# Shaping a nanobody against a HEAT repeat protein

The target was a HEAT repeat domain-containing protein from Dictyoglomus, possibly just one domain of it. Its site combined helical residues (R2, L29, E30, S33, I37, N57, V63, V64) with acid-rich loops (E27, D28, H58, E59, E60, L61).

Target sequence: MRNELVEVFVKYGKSIIPILIERLKEEDLEIKSSTIIALGRIGDKSVVPHIVEVLNNHEELAVVCAGALAKIGDKSALCQTSYNIRIKFYRTSFYARKDKKAS

Starting nanobody: QVQLQESGGGLVQPGGSLRLSCTASESNAPLLLMGWYRQISGKERELVARINLRTDRIDYSDSVKGRFTITRDNTKNTVYLQMNSLKRGDTAVYYCNAYRLEDGRMRGIWGQGTQVTVSS

In silico complex, binder last:
């Protein structure tokens, strides 16, 4: 279901971007995450400021945001994001490594 | 796979207090966030309180700041929502919620919901 919805959004392309930007305002982080993934796959640079805003306000979505920005290919936003993401990647990688060892 | 077991809730008079608890079932996958959303009748589900389990950063909605406190038990997969100075506008179904990162995607897990009714 969730993967199917992202695929539908990507199929519509740039025309659905205004709707996706409204979806970014949803408080459910799964909805934000799937929306960011769809925006990254559509690849329109006009959404970069919106993704950066989510990254700045929701550190827990940093990996998802970085992936989307990389797919869009905006070098300036990616450089700024890479600095912030390296700090957040350290925290995420630490917990993920610890959990794999514990299992 | 992960299931959330909620407890607490009920009927209370304005100005009263309630404490909700939520325990995540055992899982090999790490949880990143746990917290509470609520759905007031006729409205969309809204954030109440959420804690980042990696950093202990807490986010509250403006409507509950200063009245509600979210805490965690570090020895259990349990979070608590202490609700003080309850108002009739706090009447809602309260959903425990957790998120995990799965294959680069944020995945949400939701409890069954607990009714909180503030009425005189």
């Amino acid at each position: 279901m969730r993967n199917e919805l992202v695929e539908v959004f990507v199929k519509y392309g740039k025309s659905i971007i205004p709707i996706l930007i409204e979806r970014l305002k949803e408080e459910d982080l799964e909805i934000k995450s799937s929306t960011i993934i769809a925006l990254g796959r559509i690849g329109d640079k006009s959404v970069v400021p919106h993704i950066v805003e989510v990254l700045n306000n929701h550190e827990e979505l940093a990996v998802v945001c970085a992936g989307a920005l990389a797919k869009i290919g905006d070098k300036s936003a990616l450089c700024q994001t890479s600095y912030n993401i390296r700090i957040k990647f350290y925290r995420t990688s630490f917990y993920a490594r610890k959990d794999k060892k514990a299992s | 796979q992960v299931q959330l077991q909620e407890s607490g809730g009920g009927l209370v008079q304005p100005g009263g207090s309630l404490r909700l608890s939520c325990t995540a079932s055992e899982s090999n996958a790490p949880l990143l966030l746990m917290g509470w959303y609520r759905q007031i009748s006729g409205k969309e589900r809204e954030l109440v309180a959420r804690i980042n389990l990696r950093t202990d950063r807490i986010d509250y909605s403006d409507s509950v700041k200063g009245r509600f406190t979210i805490t965690r038990d570090n020895t259990k997969n349990t979070v608590y929502l202490q609700m003080n100075s309850l108002k009739r506008g706090d009447t809602a179904v309260y959903y425990c919620n957790a998120y995990r990162l799965e294959d680069g995607r944020m995945r949400g897990i939701w409890g069954q919901g607990t009714q909180v009714t503030v009425s005189s």

Numbering runs sequentially along each chain, and all mutations were in the nanobody. Every structure and outcome here was computed, and none was tested experimentally. Each variant was built on and compared with the baseline, the best design so far. The starting nanobody had no reliable docking position.

## 1. L32→R

L32→R in CDR1 scored above the start and became the baseline. The nanobody now docked, yet R32 held no consistent contact, so the contacts left the gain unexplained.

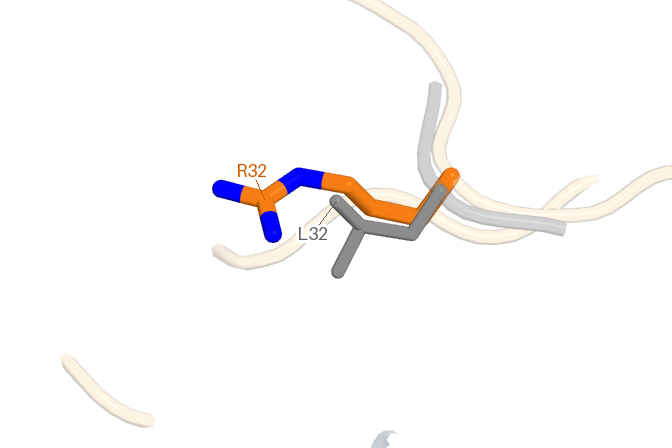
L32→R, with the old side chain gray and the new one orange; target residues, blue in these close-ups, are too distant to appear. These views use one predicted model apiece and draw its polar contacts as dashes; a bond that most other predictions lack is treated as absent in the text.

## 2. M106→R

M106→R in CDR3 was predicted to weaken binding sharply. Methionine had nestled against the target's L29, E60 and L61, with a backbone hydrogen bond to S33. Arginine left no dependable pose, probably because a charge suited those leucines poorly.

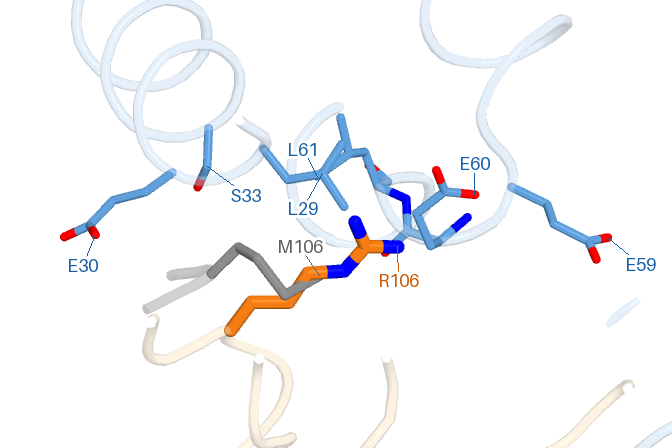
M106→R overlaid on the baseline pose, near target L29, S33, E60 and L61.

## 3. T55→H, D59→R, R107→Y

With T55→H and D59→R in CDR2 and R107→Y in CDR3, predicted binding was stronger, and all three were kept. D59 had sat near the target's like-charged E60, whereas R59 formed a salt bridge with it and hydrogen-bonded to the target's N57 backbone.

R107 had bridged to target E30 but lay close to the positive R2, against which Y107 now rested. H55, like threonine, only grazed target E59. Relieving two repulsions plausibly helped, though no mutation was tested alone.

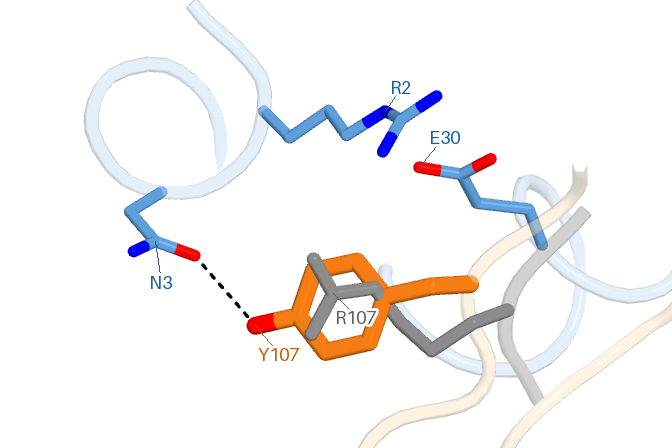
R107→Y beside target R2, N3 and E30.

## 4. R50→H, R59→Y, G108→Y

R50→H and R59→Y in CDR2, with G108→Y in CDR3, scored far below the baseline and failed to dock convincingly. Both arginines had formed salt bridges with target E60, while G108 had made backbone hydrogen bonds to target R2 and E30. Lost charge, added bulk or both could have been responsible.

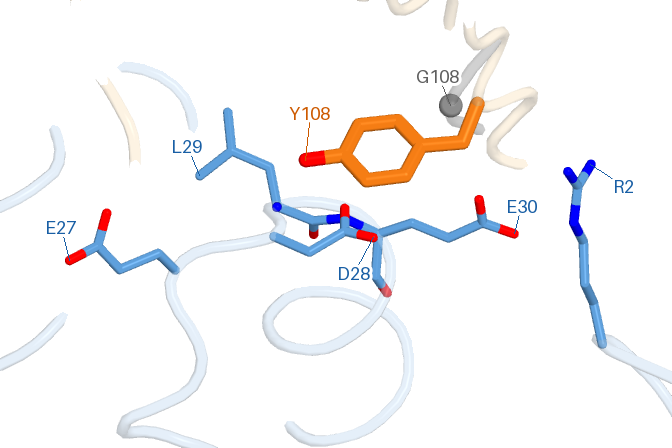
G108→Y overlaid on the baseline pose, near target R2, D28 and E30.

## 5. D56→G, M106→L, Y107→R

D56→G in CDR2, together with M106→L and Y107→R, was predicted to be harmful. Position 56 had no lasting contact either way. L106 lay against target L29, E60 and L61 but lacked methionine's backbone bond to S33. R107 gave up tyrosine's contact with target R2 and merely brushed E30. Those losses may have outweighed a new hydrogen bond from H55 to target E59.

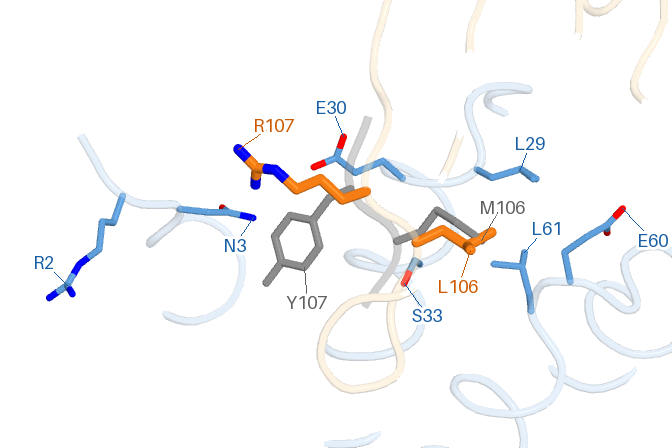
M106→L and Y107→R among target R2, L29, E30, S33 and L61.

## 6. L33→V, R59→G, G108→V

Predicted binding was much weaker with L33→V in CDR1, R59→G and G108→V, and no stable pose emerged. L33 and R59 had both engaged target E60, and G108's backbone had bonded to target R2 and E30. As in variant 4, positions 59 and 108 changed together, so their effects could not be separated.

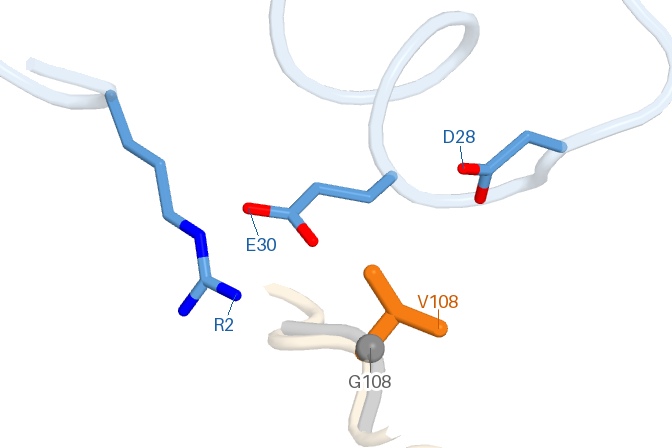
G108→V overlaid on the baseline pose, near target R2, D28 and E30.

## 7. M106→Q

M106→Q scored far below the baseline. Methionine had leaned on target L29, and glutamine, similar in length but polar, could not sustain the docking. Together with variant 2, this suggested a need for hydrophobic character here.

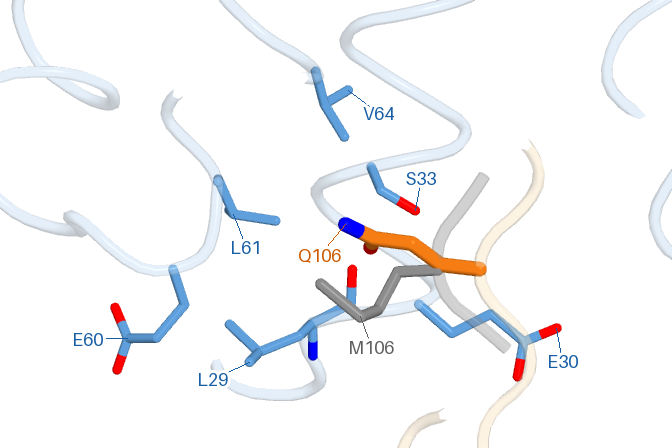
M106→Q overlaid on the baseline pose, near target L29, S33 and L61.

## 8. L33→I, Y99→L, Y107→K

Combining L33→I with the CDR3 mutations Y99→L and Y107→K was predicted to be very harmful, leaving the pose uncertain. Y99 had hydrogen-bonded to target D28 and the L29 backbone, which a leucine side chain cannot do. Lysine also put a positive charge where Y107 had met target R2, and L33's contact with target E60 may have suffered too.

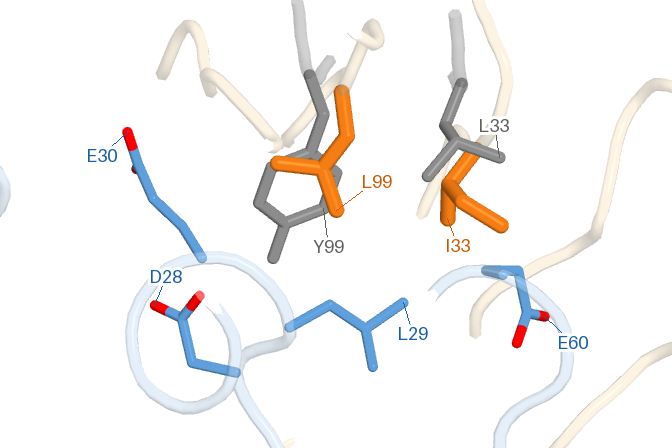
Y99→L and L33→I with target D28, L29, E30 and E60.

## 9. P30→N, L33→M, R105→G

P30→N and L33→M in CDR1, plus R105→G in CDR3, were predicted to strengthen binding and entered the baseline. Position 30 stayed off the interface. M33 reached target L29 as well as E60.

R105 had hydrogen-bonded to target N3 and pressed against I37, but sat near the target's positive R41. Glycine removed that repulsion and only skimmed target S33, I37 and V64. The nanobody's R50 also gained a salt bridge and a hydrogen bond with target E27. Any of these changes could have contributed.

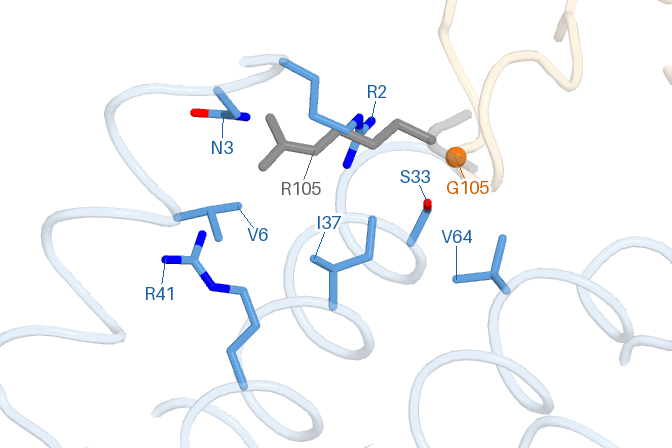
R105→G near target N3, S33, I37, R41 and V64.

## 10. Y107→N

Y107→N made predicted binding far weaker, with no trustworthy pose. Tyrosine had both stacked against target R2 and hydrogen-bonded to it. Asparagine can form hydrogen bonds too, but probably lacked the reach and broad face needed.

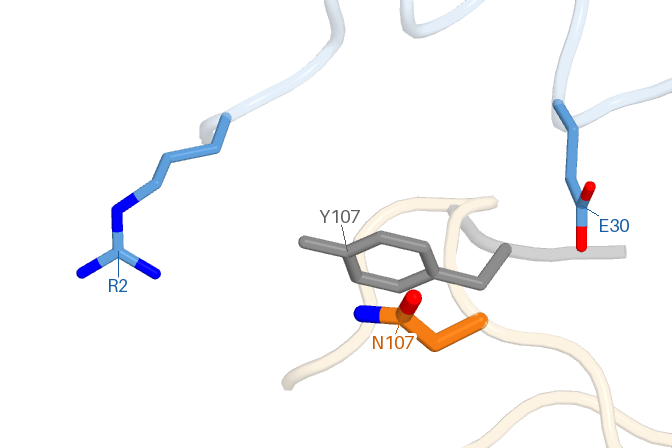
Y107→N beside target R2 and E30.

## 11. G104→I

G104→I in CDR3 scored well below the baseline and lost its defined pose. Glycine had lightly touched target I37, V63 and V64. Although those neighbors are hydrophobic, isoleucine may have been too bulky, or may have prevented a turn that glycine allowed.

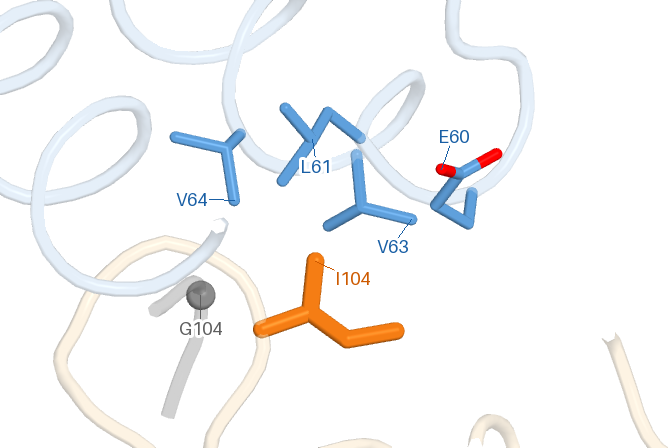
G104→I overlaid on the baseline pose, near target L61, V63 and V64.

## 12. M33→L, H55→G, M106→I

M33→L, H55→G and M106→I were together predicted to weaken binding greatly. L33 kept target E60 but lost L29, and G55 gave up histidine's hydrogen bond and packing with target E59. I106 retained target L29, S33 and L61 but not E60. The nanobody's R50 also let go of target E27 and its L101 left V63, so the damage appeared widespread.

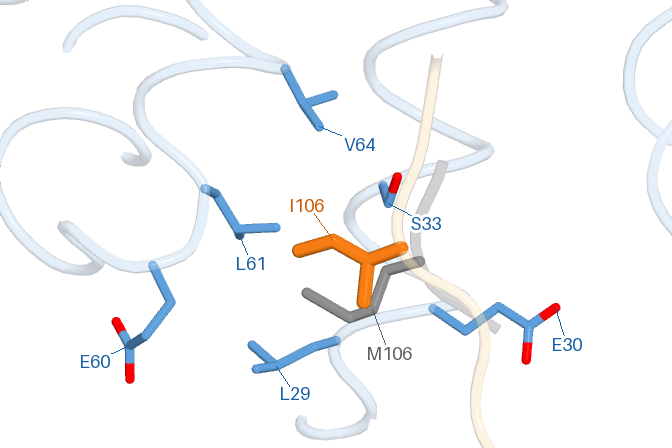
M106→I among target L29, S33, E60 and L61.

## 13. R54→K

R54→K in CDR2 was predicted to be harmless but no improvement, and was not kept. Neither side chain engaged the target consistently, and the swap preserved the charge.

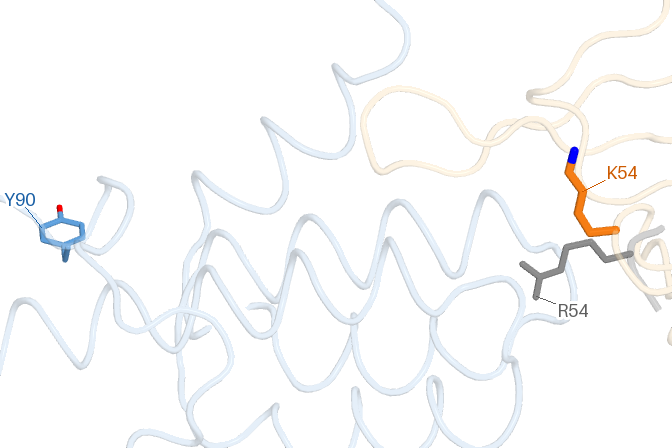
R54→K with target Y90.

## 14. Y107→L

Y107→L scored below the baseline. Leucine lost both the packing and the hydrogen bond with target R2, and only glanced off E30. Hydrophobic bulk alone seemed a poor substitute for tyrosine's ring and hydroxyl.

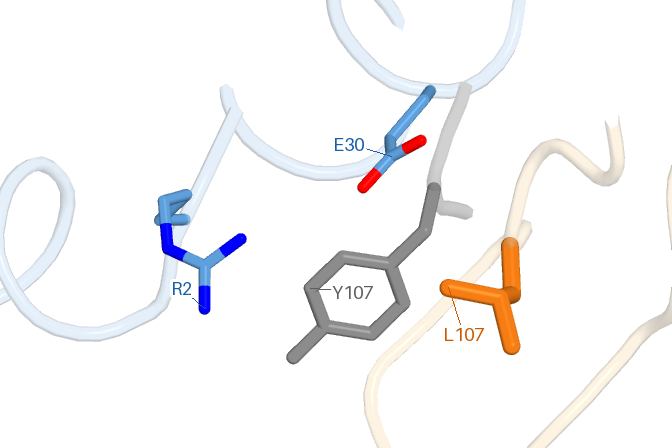
Y107→L beside target R2 and E30.

## 15. R59→D, G105→R, M106→I

Predicted binding was weaker after R59→D, G105→R and M106→I, and the pose shifted. R59 had by now been bridging to target E27, whereas aspartate sat near the acidic E60. R105 again approached target R41, and I106 lost target E60 and L61. Both R105 and I106 hydrogen-bonded to target N3, apparently too little to offset the restored repulsions and lost contacts.

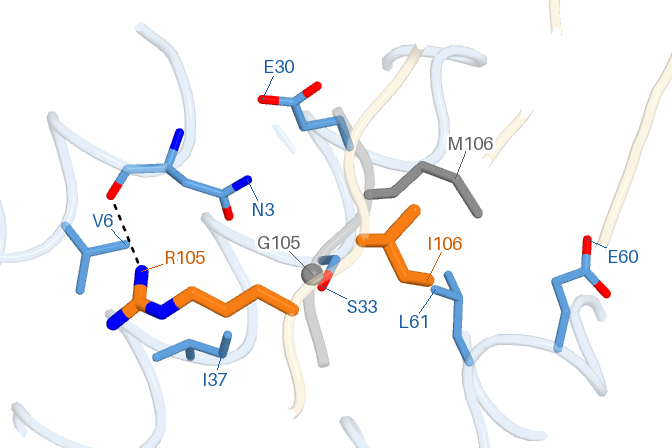
M106→I and G105→R near target N3, S33, I37 and L61.

## 16. M33→A

M33→A was predicted to be helpful and became the baseline. Alanine made only faint contact with target L29 and E60, where methionine had sat snugly. However, the nanobody's R32 now settled against E60, and its N52 hydrogen-bonded to target E59 and E60. The smaller side chain probably let these neighbors approach the acidic loop.

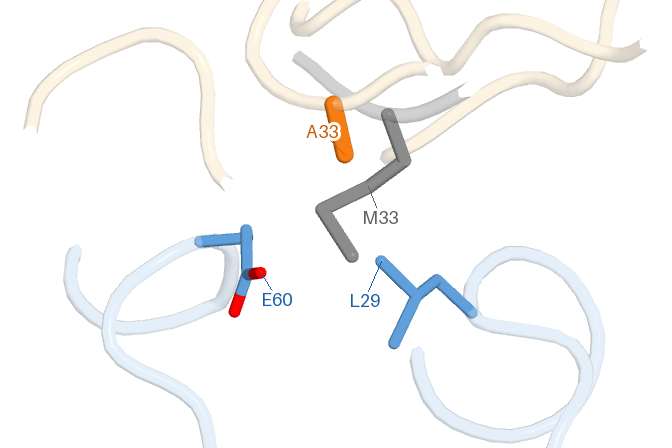
M33→A beside target L29 and E60.

## 17. D56→E, R59→N, Y99→R

D56→E, R59→N and Y99→R scored far below the baseline, with no credible docking. D56 had made no regular contact, but R59 had bridged to target E27 and rested on H58, while Y99 had gripped target D28 and L29. Losing either anchor could have explained the drop, despite arginine's apparent match to D28.

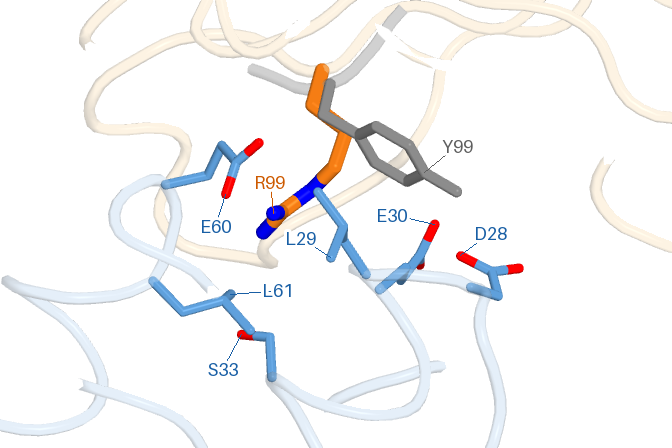
Y99→R overlaid on the baseline pose, near target D28, L29 and E30.

## The resulting design

Variant 16 was the best overall, scoring far above the start with a confidently predicted interface. It carried P30→N, L32→R, L33→A, T55→H, D59→R, R105→G and R107→Y.

Final nanobody: QVQLQESGGGLVQPGGSLRLSCTASESNANLRAMGWYRQISGKERELVARINLRHDRIRYSDSVKGRFTITRDNTKNTVYLQMNSLKRGDTAVYYCNAYRLEDGGMYGIWGQGTQVTVSS

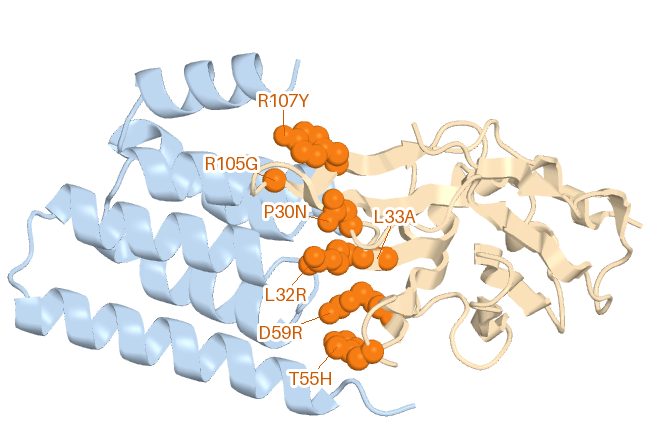
The final complex, with the target pale blue, the nanobody pale orange and side chains that differ from the start as orange spheres.

## What this target wants

The predictions favored positive and polar side chains facing the acidic loops. The nanobody's R50 and R59 paired with target E27, which framework residues Y37 and L47 also contacted. Its R32, N52 and H55 met target E59 and E60, apparently aided by a small alanine at position 33.

In CDR3, the predictions favored methionine at 106 against target L29 and L61, and tyrosine at 107 against target R2. Y99 bonded to target D28 and L29, L101 covered target V63, and G108's backbone bonded to target E30. Glycine was preferred at 104 and, less certainly, at 105.

The clearest things to avoid, judging by the single-mutation predictions, were polar or charged residues at 106, asparagine or leucine at 107, and bulk at 104. Combined mutations also argued against replacing R59, Y99 or G108, and against placing like charges near target E60, R2 or R41.